Engineer: The target is fructose-bisphosphate aldolase from Micromonosporaceae: MLHDIGTQRRLTRLVPHTSAALWLPLDDGLISGPEDHLRDLRQFLTRDVVEPVTAVLGFRGALRSCHRELTRTPTIMNLTASTTLGEHTRKVVVGRVADAVRDGAEAVACHINVTSAYEGEQLEILGRLVSEADAYGMPVIAMAYPRGRHPDGTDDNHLALRERDPDEFAVLVRHGVRAAVELGASAVKTIYTGTVESFRTVVECAMDVPVLIAGEKLIDEGEAMAKAQYAIRAGAAGVAFGRQIFARGEPGPFVQKLRTGMDDCWAERNRTVTSVPPRSSALLGGS

The starting minibinder is: NAQDERDKAALEALLAEVQENGDPGNAMVPEIKRTIRLGISTLEKKKANRENGLDPARQARLSATFGRTMADLAFLLELYAGYVAAKQ

Computed backbone of the complex, before any changes:
């Protein structure tokens, strides 16, 4: 029971009961390169960017370099890495749970690129990290996405399937999420499926394990806000938006707006409506 | 049943209106359309289940999915109305 208390206390800071979680992944500086706002994270992590977020996710060295900017912010230490200079879907272990404990992180994270040639090795990594983390009362965050490789070497995130058939894409996504849950992940970060109902099935298949969505490639602010709200409506615990925040010209104003919009949606997320189609929409200017 | 046919007709009309009058540059419009199509598809599955030897448990699940889909559609349309109002 004392072992379980440590995990529960840390997880509550990452996934609070009173609001949607807003995680800011900053690991792209390693993975994709330190461009634009990622060139110097200490300059990027202003009060306006940091204050609205629930947690920051990054690699050990970046979290250490930014400790002053993150004094009051929960951190998640990513323990698996690759770069786009090499084989992006092949994630390897780059740290231990004890390293995260020493540095005061609230959790560790690892990737599971389901549908990749390296899926089996990454399932093994998650299983081992969960066993290691249990010794410290540390949550483990699984970043479980459908992510294979096209013949040209680029990522295959199965987005053509998502566009064509959200329900069929959701079969793939919830399988990956359930694999992470069954290996003992404390929370799962995954990909939105294209309708609220299809993603609701992903959340259901995670049972009592919280699920968050990734932000994916940069899109319009309104679309990114709506995606966060759709995920919350579907039962997600929140979002983990990296590029949706740091790839904008003015990240601070957007993060503050995102926090407000997510909090508003969180208050209404369980609102029930009768099974009657909407008849008129002010949205369209028609009656 | 007759209610399902009326609901399907209403959703087909709404889909046509969104296709004609939705802001083509707004990324919410594709999800609104997908949600309407899911509603229509769910009603078609309910009809097929009735015609192919009714499975009452499946019919109940499809009805629950339809109800949730209609609530989701109302939610999406409300967000879109806020977007349109802000752009005015």
């Amino acid at each position: 029971m004392l072992h379980d208390i440590g995990t529960q206390r840390r997880l509550t800071r990452l996934v609070p009961h009173t609001s949607a979680a807003l995680w800011l992944p900053l690991d792209d500086g390693l993975i994709s390169g330190p461009e634009d706002h990622l060139r110097d994270l200490r300059q990027f992590l202003t009060r306006d960017v940091v204050e609205p977020v629930t947690a920051v996710l990054g690699f050990r060295g970046a979290l250490r370099s930014c400790h002053r900017e993150l004094t009051r912010t929960p951190t998640i230490m990513n323990l698996t890495a690759s770069t786009t200079l090499g084989e992006h879907t092949r994630k390897v272990v780059v740290g231990r749970v004890a390293d995260a404990v020493r540095d005061g992180a609230e959790a560790v994270a690892c990737h599971i690129n389901v549908t990749s040639a390296y899926e089996g090795e990454q399932l093994e990594i998650l299983g081992r990290l969960v066993s290691e983390a249990d010794a410290y009362g540390m949550p483990v965050i699984a970043m479980a996405y459908p992510r294979g490789r096209h013949p040209d070497g680029t990522d295959d995130n199965h987005l053509a399937l998502r566009e064509r058939d959200p329900d069929e894409f959701a079969v793939l996504v919830r399988h990956g999420v359930r694999a992470a849950v069954e290996l003992g992940a404390s929370a799962v970060k995954t990909i939105y499926t294209g309708t609220v109902e299809s993603f609701r099935t992903v959340v259901e298949c995670a049972m009592d394990v919280p699920v968050l969505i990734a932000g994916e490639k940069l899109i319009d602010e309104g679309e990114a806000m709506a995606k966060a709200q759709y995920a919350i409506r579907a039962g997600a615990a929140g979002v983990a938006f990296g590029r949706q925040i740091f790839a904008r010209g003015e990240p601070g104003p957007f993060v503050q707006k995102l926090r407000t919009g997510m909090d508003d949606c969180w208050a209404e997320r369980n609102r029930t409506v009768t099974s009657v189609p909407p008849r008129s929409s002010a949205l369209l200017g028609g009656s | 049943n007759a209610q399902d046919e009326r609901d399907k007709a209403a959703l087909e009309a709404l889909l046509a209106e969104v296709q004609e009058n939705g802001d083509p540059g707004n990324a919410m419009v594709p999800e609104i359309k997908r949600t309407i199509r899911l509603g229509i598809s769910t009603l078609e599955k309910k009809k097929a289940n009735r015609e192919n030897g009714l499975d009452p448990a499946r019919q109940a699940r499809l009805s629950a999915t339809f109800g949730r889909t209609m609530a989701d559609l109302a939610f999406l349309l409300e967000l879109y109305a806020g977007y349109v109002a802000a752009k005015q």

Analyst: All structures and binding effects discussed here are predicted by computation, not measured in a laboratory.

Engineer: What does the binder substitution Phe75Met do?

Analyst: It is expected to reduce affinity sharply, so the starting design remains the current lead. Phe75, in the binder's third helix, rests against the target's Gln229, Arg233 and Cys265. With methionine, the model finds no reliable bound arrangement, which suggests that a flexible chain cannot replace the broad, rigid ring.

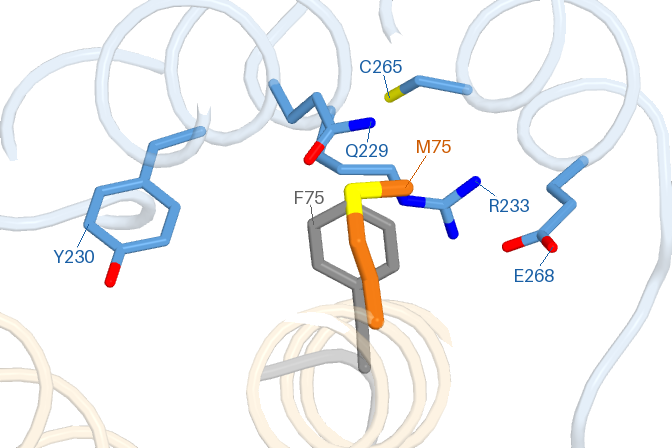
Phe75Met, with the old side chain in gray, the new one in orange, and target residues including Gln229, Arg233 and Cys265 in blue. Only one of the repeated predictions is pictured each time, with dashes for its possible hydrogen bonds; the text follows the consensus of the predictions, so the two can differ.

Engineer: How about Asp72Arg, in the same helix?

Analyst: That comes out far behind in the prediction and is dropped. Asp72 touches target Val196 and forms salt bridges with target Arg200 and Arg233, despite the like charge of Glu197 nearby. Arginine probably turns those attractions into repulsion, and the binder can no longer be placed with confidence.

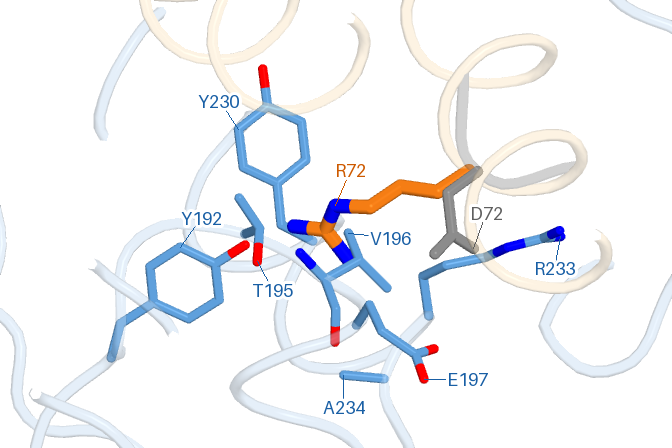
Asp72Arg laid onto the earlier design's pose, near target Val196, Glu197 and Arg233.

Engineer: What happens with Phe75Asp?

Analyst: The variant is much less likely to bind, by the model, and is set aside. Aspartate could in principle pair with target Arg233, but no convincing complex emerges. The likely cost is the large nonpolar surface that the ring lays against that arginine and its neighbors.

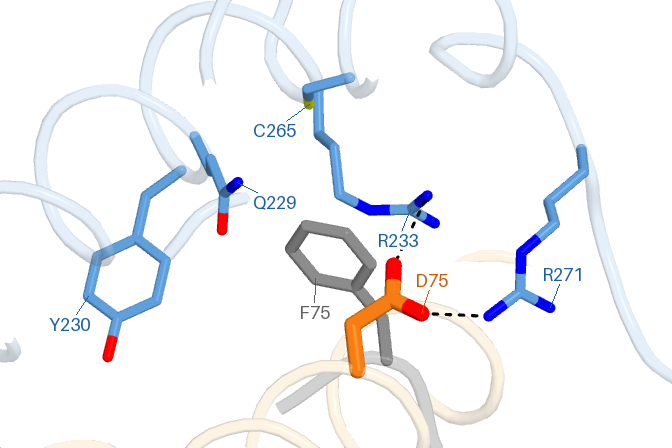
Phe75Asp with target Gln229, Tyr230, Arg233 and Cys265.

Engineer: The next step is Val84Gln. How does it fare?

Analyst: It is expected to enhance affinity and joins the current lead. Near the end of the third helix, valine has no stable target contact, and glutamine only grazes target Gly285. Elsewhere, binder Tyr83 gains a hydrogen bond to target Asp220 and binder Met28 reaches target Glu223, while binder Asp7 and Leu11 leave target Pro277. Any benefit may therefore be indirect.

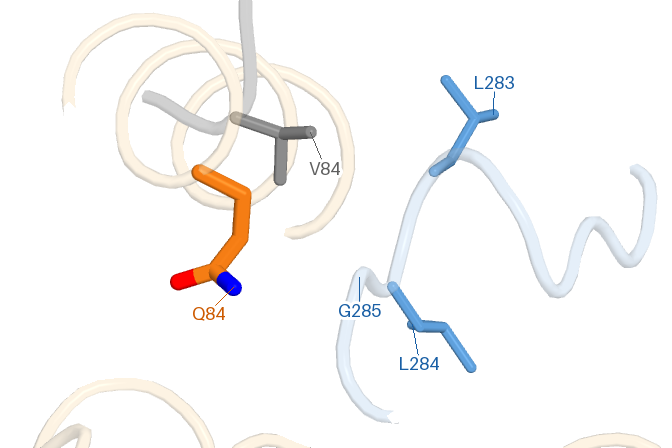
Val84Gln beside target Leu283, Leu284 and Gly285.

Engineer: And Thr35Met, in the second helix?

Analyst: Predicted affinity is about the same, so threonine stays. It only brushes target Thr195, whereas methionine settles against target Val196. Binder Arg34 gains a salt bridge to target Glu197, but binder Ala27 and Met28 lose contacts around target Glu223 and Ala226. The gains and losses may cancel.

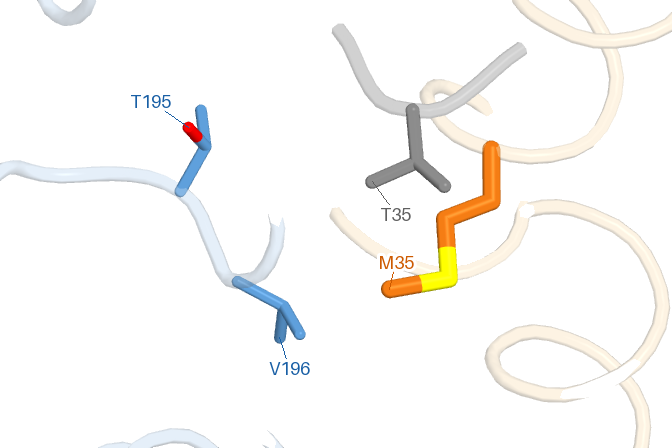
Thr35Met with target Thr195 and Val196.

Engineer: What does Met28Leu give?

Analyst: It comes out behind in the prediction and is not kept. Met28, in the second helix, lies against target Glu223 and Ala226; leucine keeps Ala226 but trades Glu223 for Tyr230. Although some contacts form elsewhere, binder Ala27 loses its backbone hydrogen bond to target Glu223, and binder Arg34 its salt bridge to target Glu163. The branched side chain may seat this helix less well.

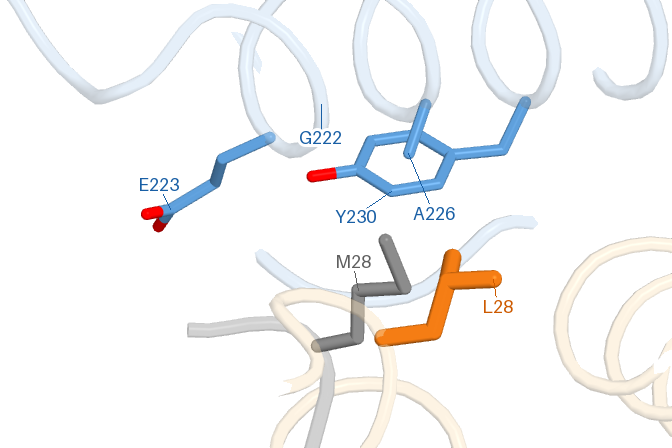
Met28Leu among target Gly222, Glu223, Ala226 and Tyr230.

Engineer: One turn along, what about Glu31Met?

Analyst: By the model, it is far less likely to bind, so glutamate stays. Glu31 hydrogen-bonds to the target's Tyr192 and Val196 backbone, while fitting against Gly194, Thr195 and Tyr230. The methionine variant has no dependable placement, probably because it cannot reproduce the carboxylate's hydrogen bonding.

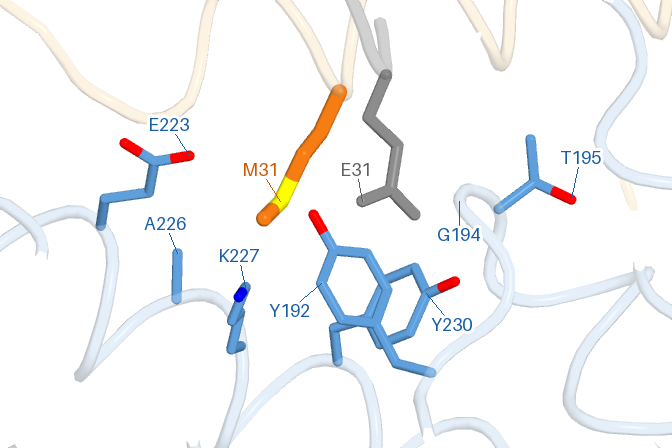
Glu31Met with target Tyr192, Gly194, Thr195 and Tyr230.

Engineer: How does Leu38Glu compare with the current lead?

Analyst: It falls far behind in the prediction and is discarded. Leu38, further along the second helix, leans on target Glu197, which the new glutamate hardly reaches. Other contacts rearrange, and binder Glu31 loses its hydrogen bond to target Tyr192. Repulsion between the new carboxylate and Glu197 is a plausible cause.

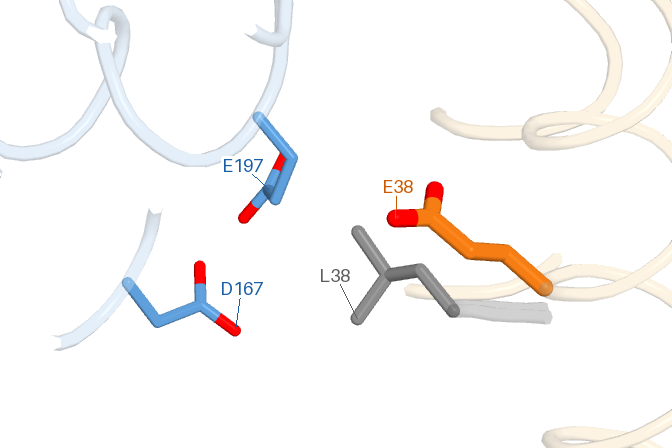
Leu38Glu with target Asp167 and Glu197.

Engineer: Back in the third helix, what does Thr69Ile do?

Analyst: This substitution is expected to enhance affinity greatly, and it joins Val84Gln in the current lead. Threonine makes no lasting target contact, while isoleucine sits against target Glu197, plausibly along the nonpolar stretch of its side chain. The binder also shifts, giving up contacts with target Thr195, Cys265 and Pro277, so the gain may reflect a better overall fit as well as local packing.

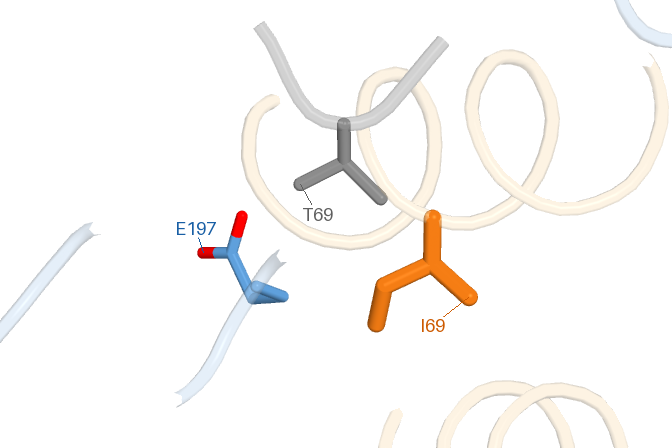
Thr69Ile beside target Glu197.

Engineer: On that background, how does Phe75Leu do?

Analyst: It is expected to reduce affinity greatly, and phenylalanine is retained. The ring now spans target Gln229, Tyr230 and Arg233; leucine holds only Arg233, and the binder moves. Taken with methionine and aspartate, this suggests that the site needs the ring's size and flat shape, beyond simple hydrophobicity.

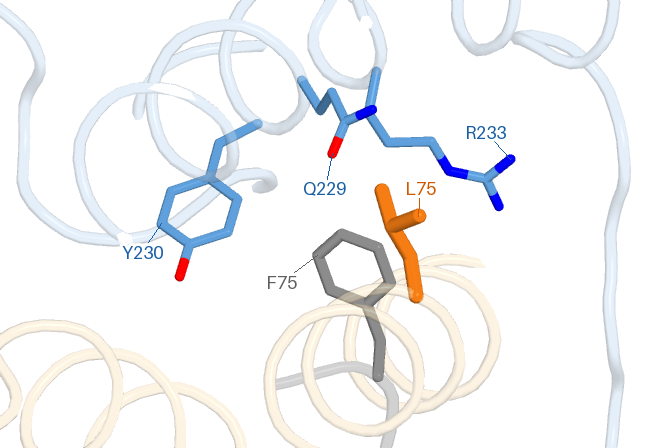
Phe75Leu with target Gln229, Tyr230 and Arg233.

Engineer: And Asp72Tyr?

Analyst: Binding becomes much less likely, by the model, so the current lead stands. Aspartate bridges to target Arg200 and Arg233, whereas tyrosine yields no trustworthy complex. Both tyrosine and arginine remove the negative charge and add bulk, so either charge or size could be responsible.

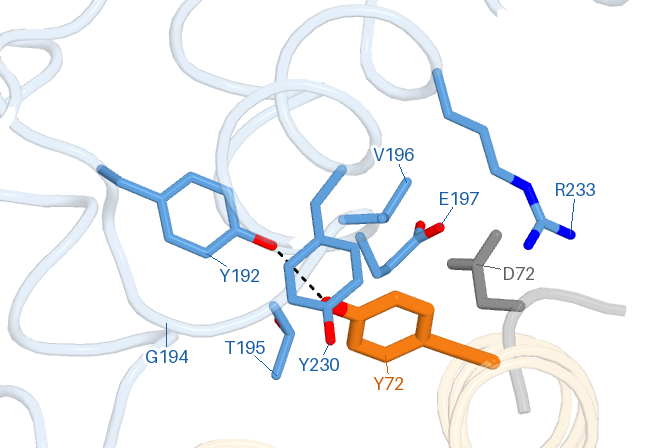
Asp72Tyr near target Val196, Glu197, Tyr230 and Arg233.

Engineer: What about Ala10Met, in the first helix?

Analyst: The prediction is essentially level, and alanine stays. Neither residue keeps a steady hold on the target, so the longer side chain apparently has nothing to engage.

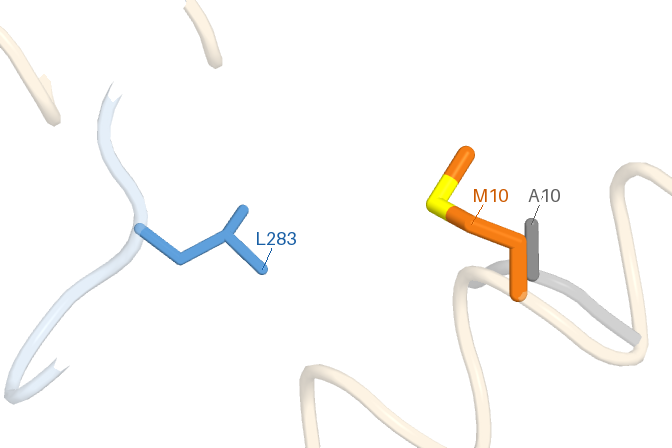
Ala10Met shown with target Leu283.

Engineer: What comes of Pro30Gln?

Analyst: It comes out ahead in the prediction and is carried into the current lead. At this second-helix position, both residues merely skim target Glu163. Binder Phe75 stops touching target Tyr230, and binder Tyr83 loses its packing against target Asp220, so the contacts do not explain the gain. Glutamine may suit the helix better than proline, but that is conjecture.

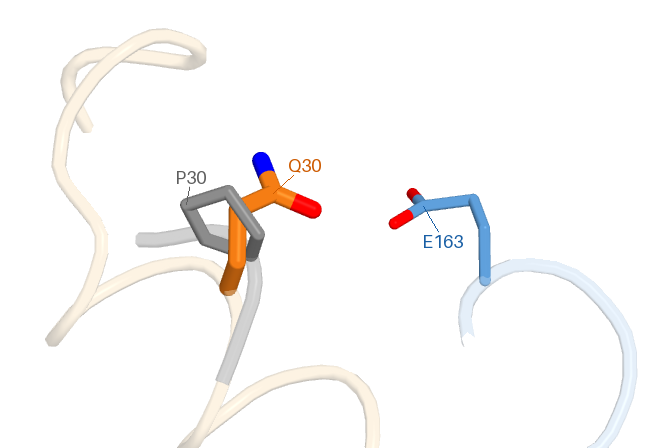
Pro30Gln beside target Glu163.

Engineer: How does Ala71Gly turn out?

Analyst: Expected affinity hardly changes, so alanine is kept. This third-helix residue hydrogen-bonds to target Arg233 through its backbone, as glycine also does, which may be why the methyl group is dispensable. Binder Phe75 regains target Tyr230 without evident benefit.

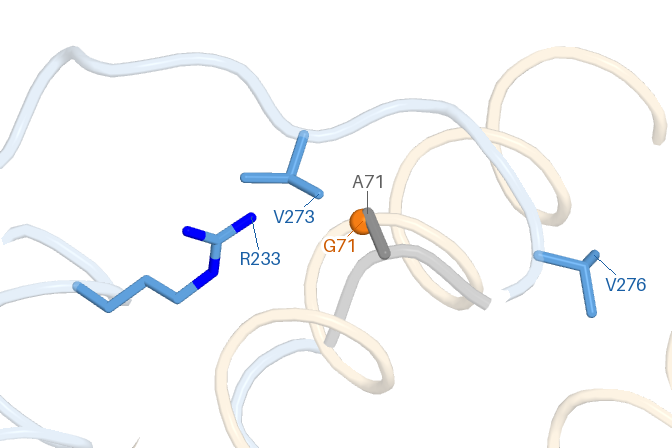
Ala71Gly with target Arg233, Val273 and Val276.

Engineer: What about Gln84Val, which restores the starting residue?

Analyst: It comes out about even in the prediction, and glutamine stays. Gln84 now has no persistent target contact, and valine only brushes target Gly285. The binder shifts, bringing its Glu17 against target Leu284. Glutamine's earlier advantage thus seems to depend on the rest of the design.

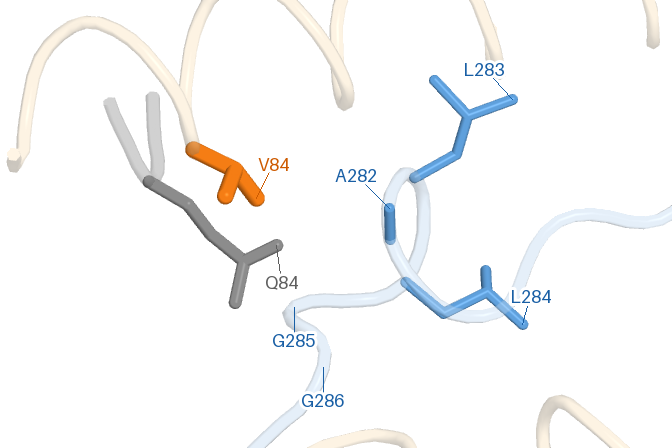
Gln84Val near target Leu283, Leu284 and Gly285.

Engineer: Which design is best overall?

Analyst: The one carrying Pro30Gln, Thr69Ile and Val84Gln, which comes out far ahead of the start and has a confidently predicted interface: NAQDERDKAALEALLAEVQENGDPGNAMVQEIKRTIRLGISTLEKKKANRENGLDPARQARLSATFGRIMADLAFLLELYAGYQAAKQ

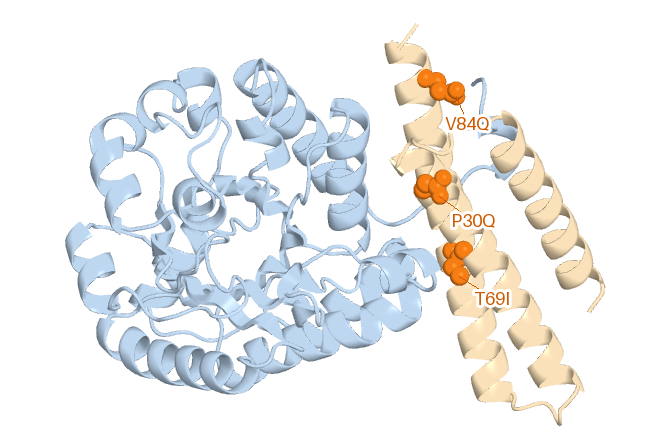
The whole final complex, with the target in pale blue, the binder in pale orange, and the side chains that differ from the start as orange spheres.

Engineer: So what does this target want from a binder?

Analyst: The predictions favor an interface carried by the binder's second and third helices. They call for a small, acidic Asp72 to pair with target Arg200 and Arg233, Glu31 to hydrogen-bond with target Tyr192 and the Val196 backbone, and an aromatic Phe75 against target Gln229 and Arg233. Beside target Glu197 they favor nonpolar side chains, Leu38 and Ile69, and against target Glu223 and Ala226 they prefer a flexible Met28.

In the modelled complex, binder Leu76 and Leu79 also cover target Tyr230, binder Arg68 pairs with target Glu197, and binder Tyr83 and Lys87 engage target Asp220, though no step tests these directly. Glutamine is favored over proline at binder position 30, while positions 10, 35, 71 and, in the final design, 84 tolerate the alternatives tried.

The predictions argue against removing the ring at binder position 75, putting bulky neutral or positive residues at 72, losing the hydrogen-bonding group at 31, placing an acid at 38, or using leucine at 28.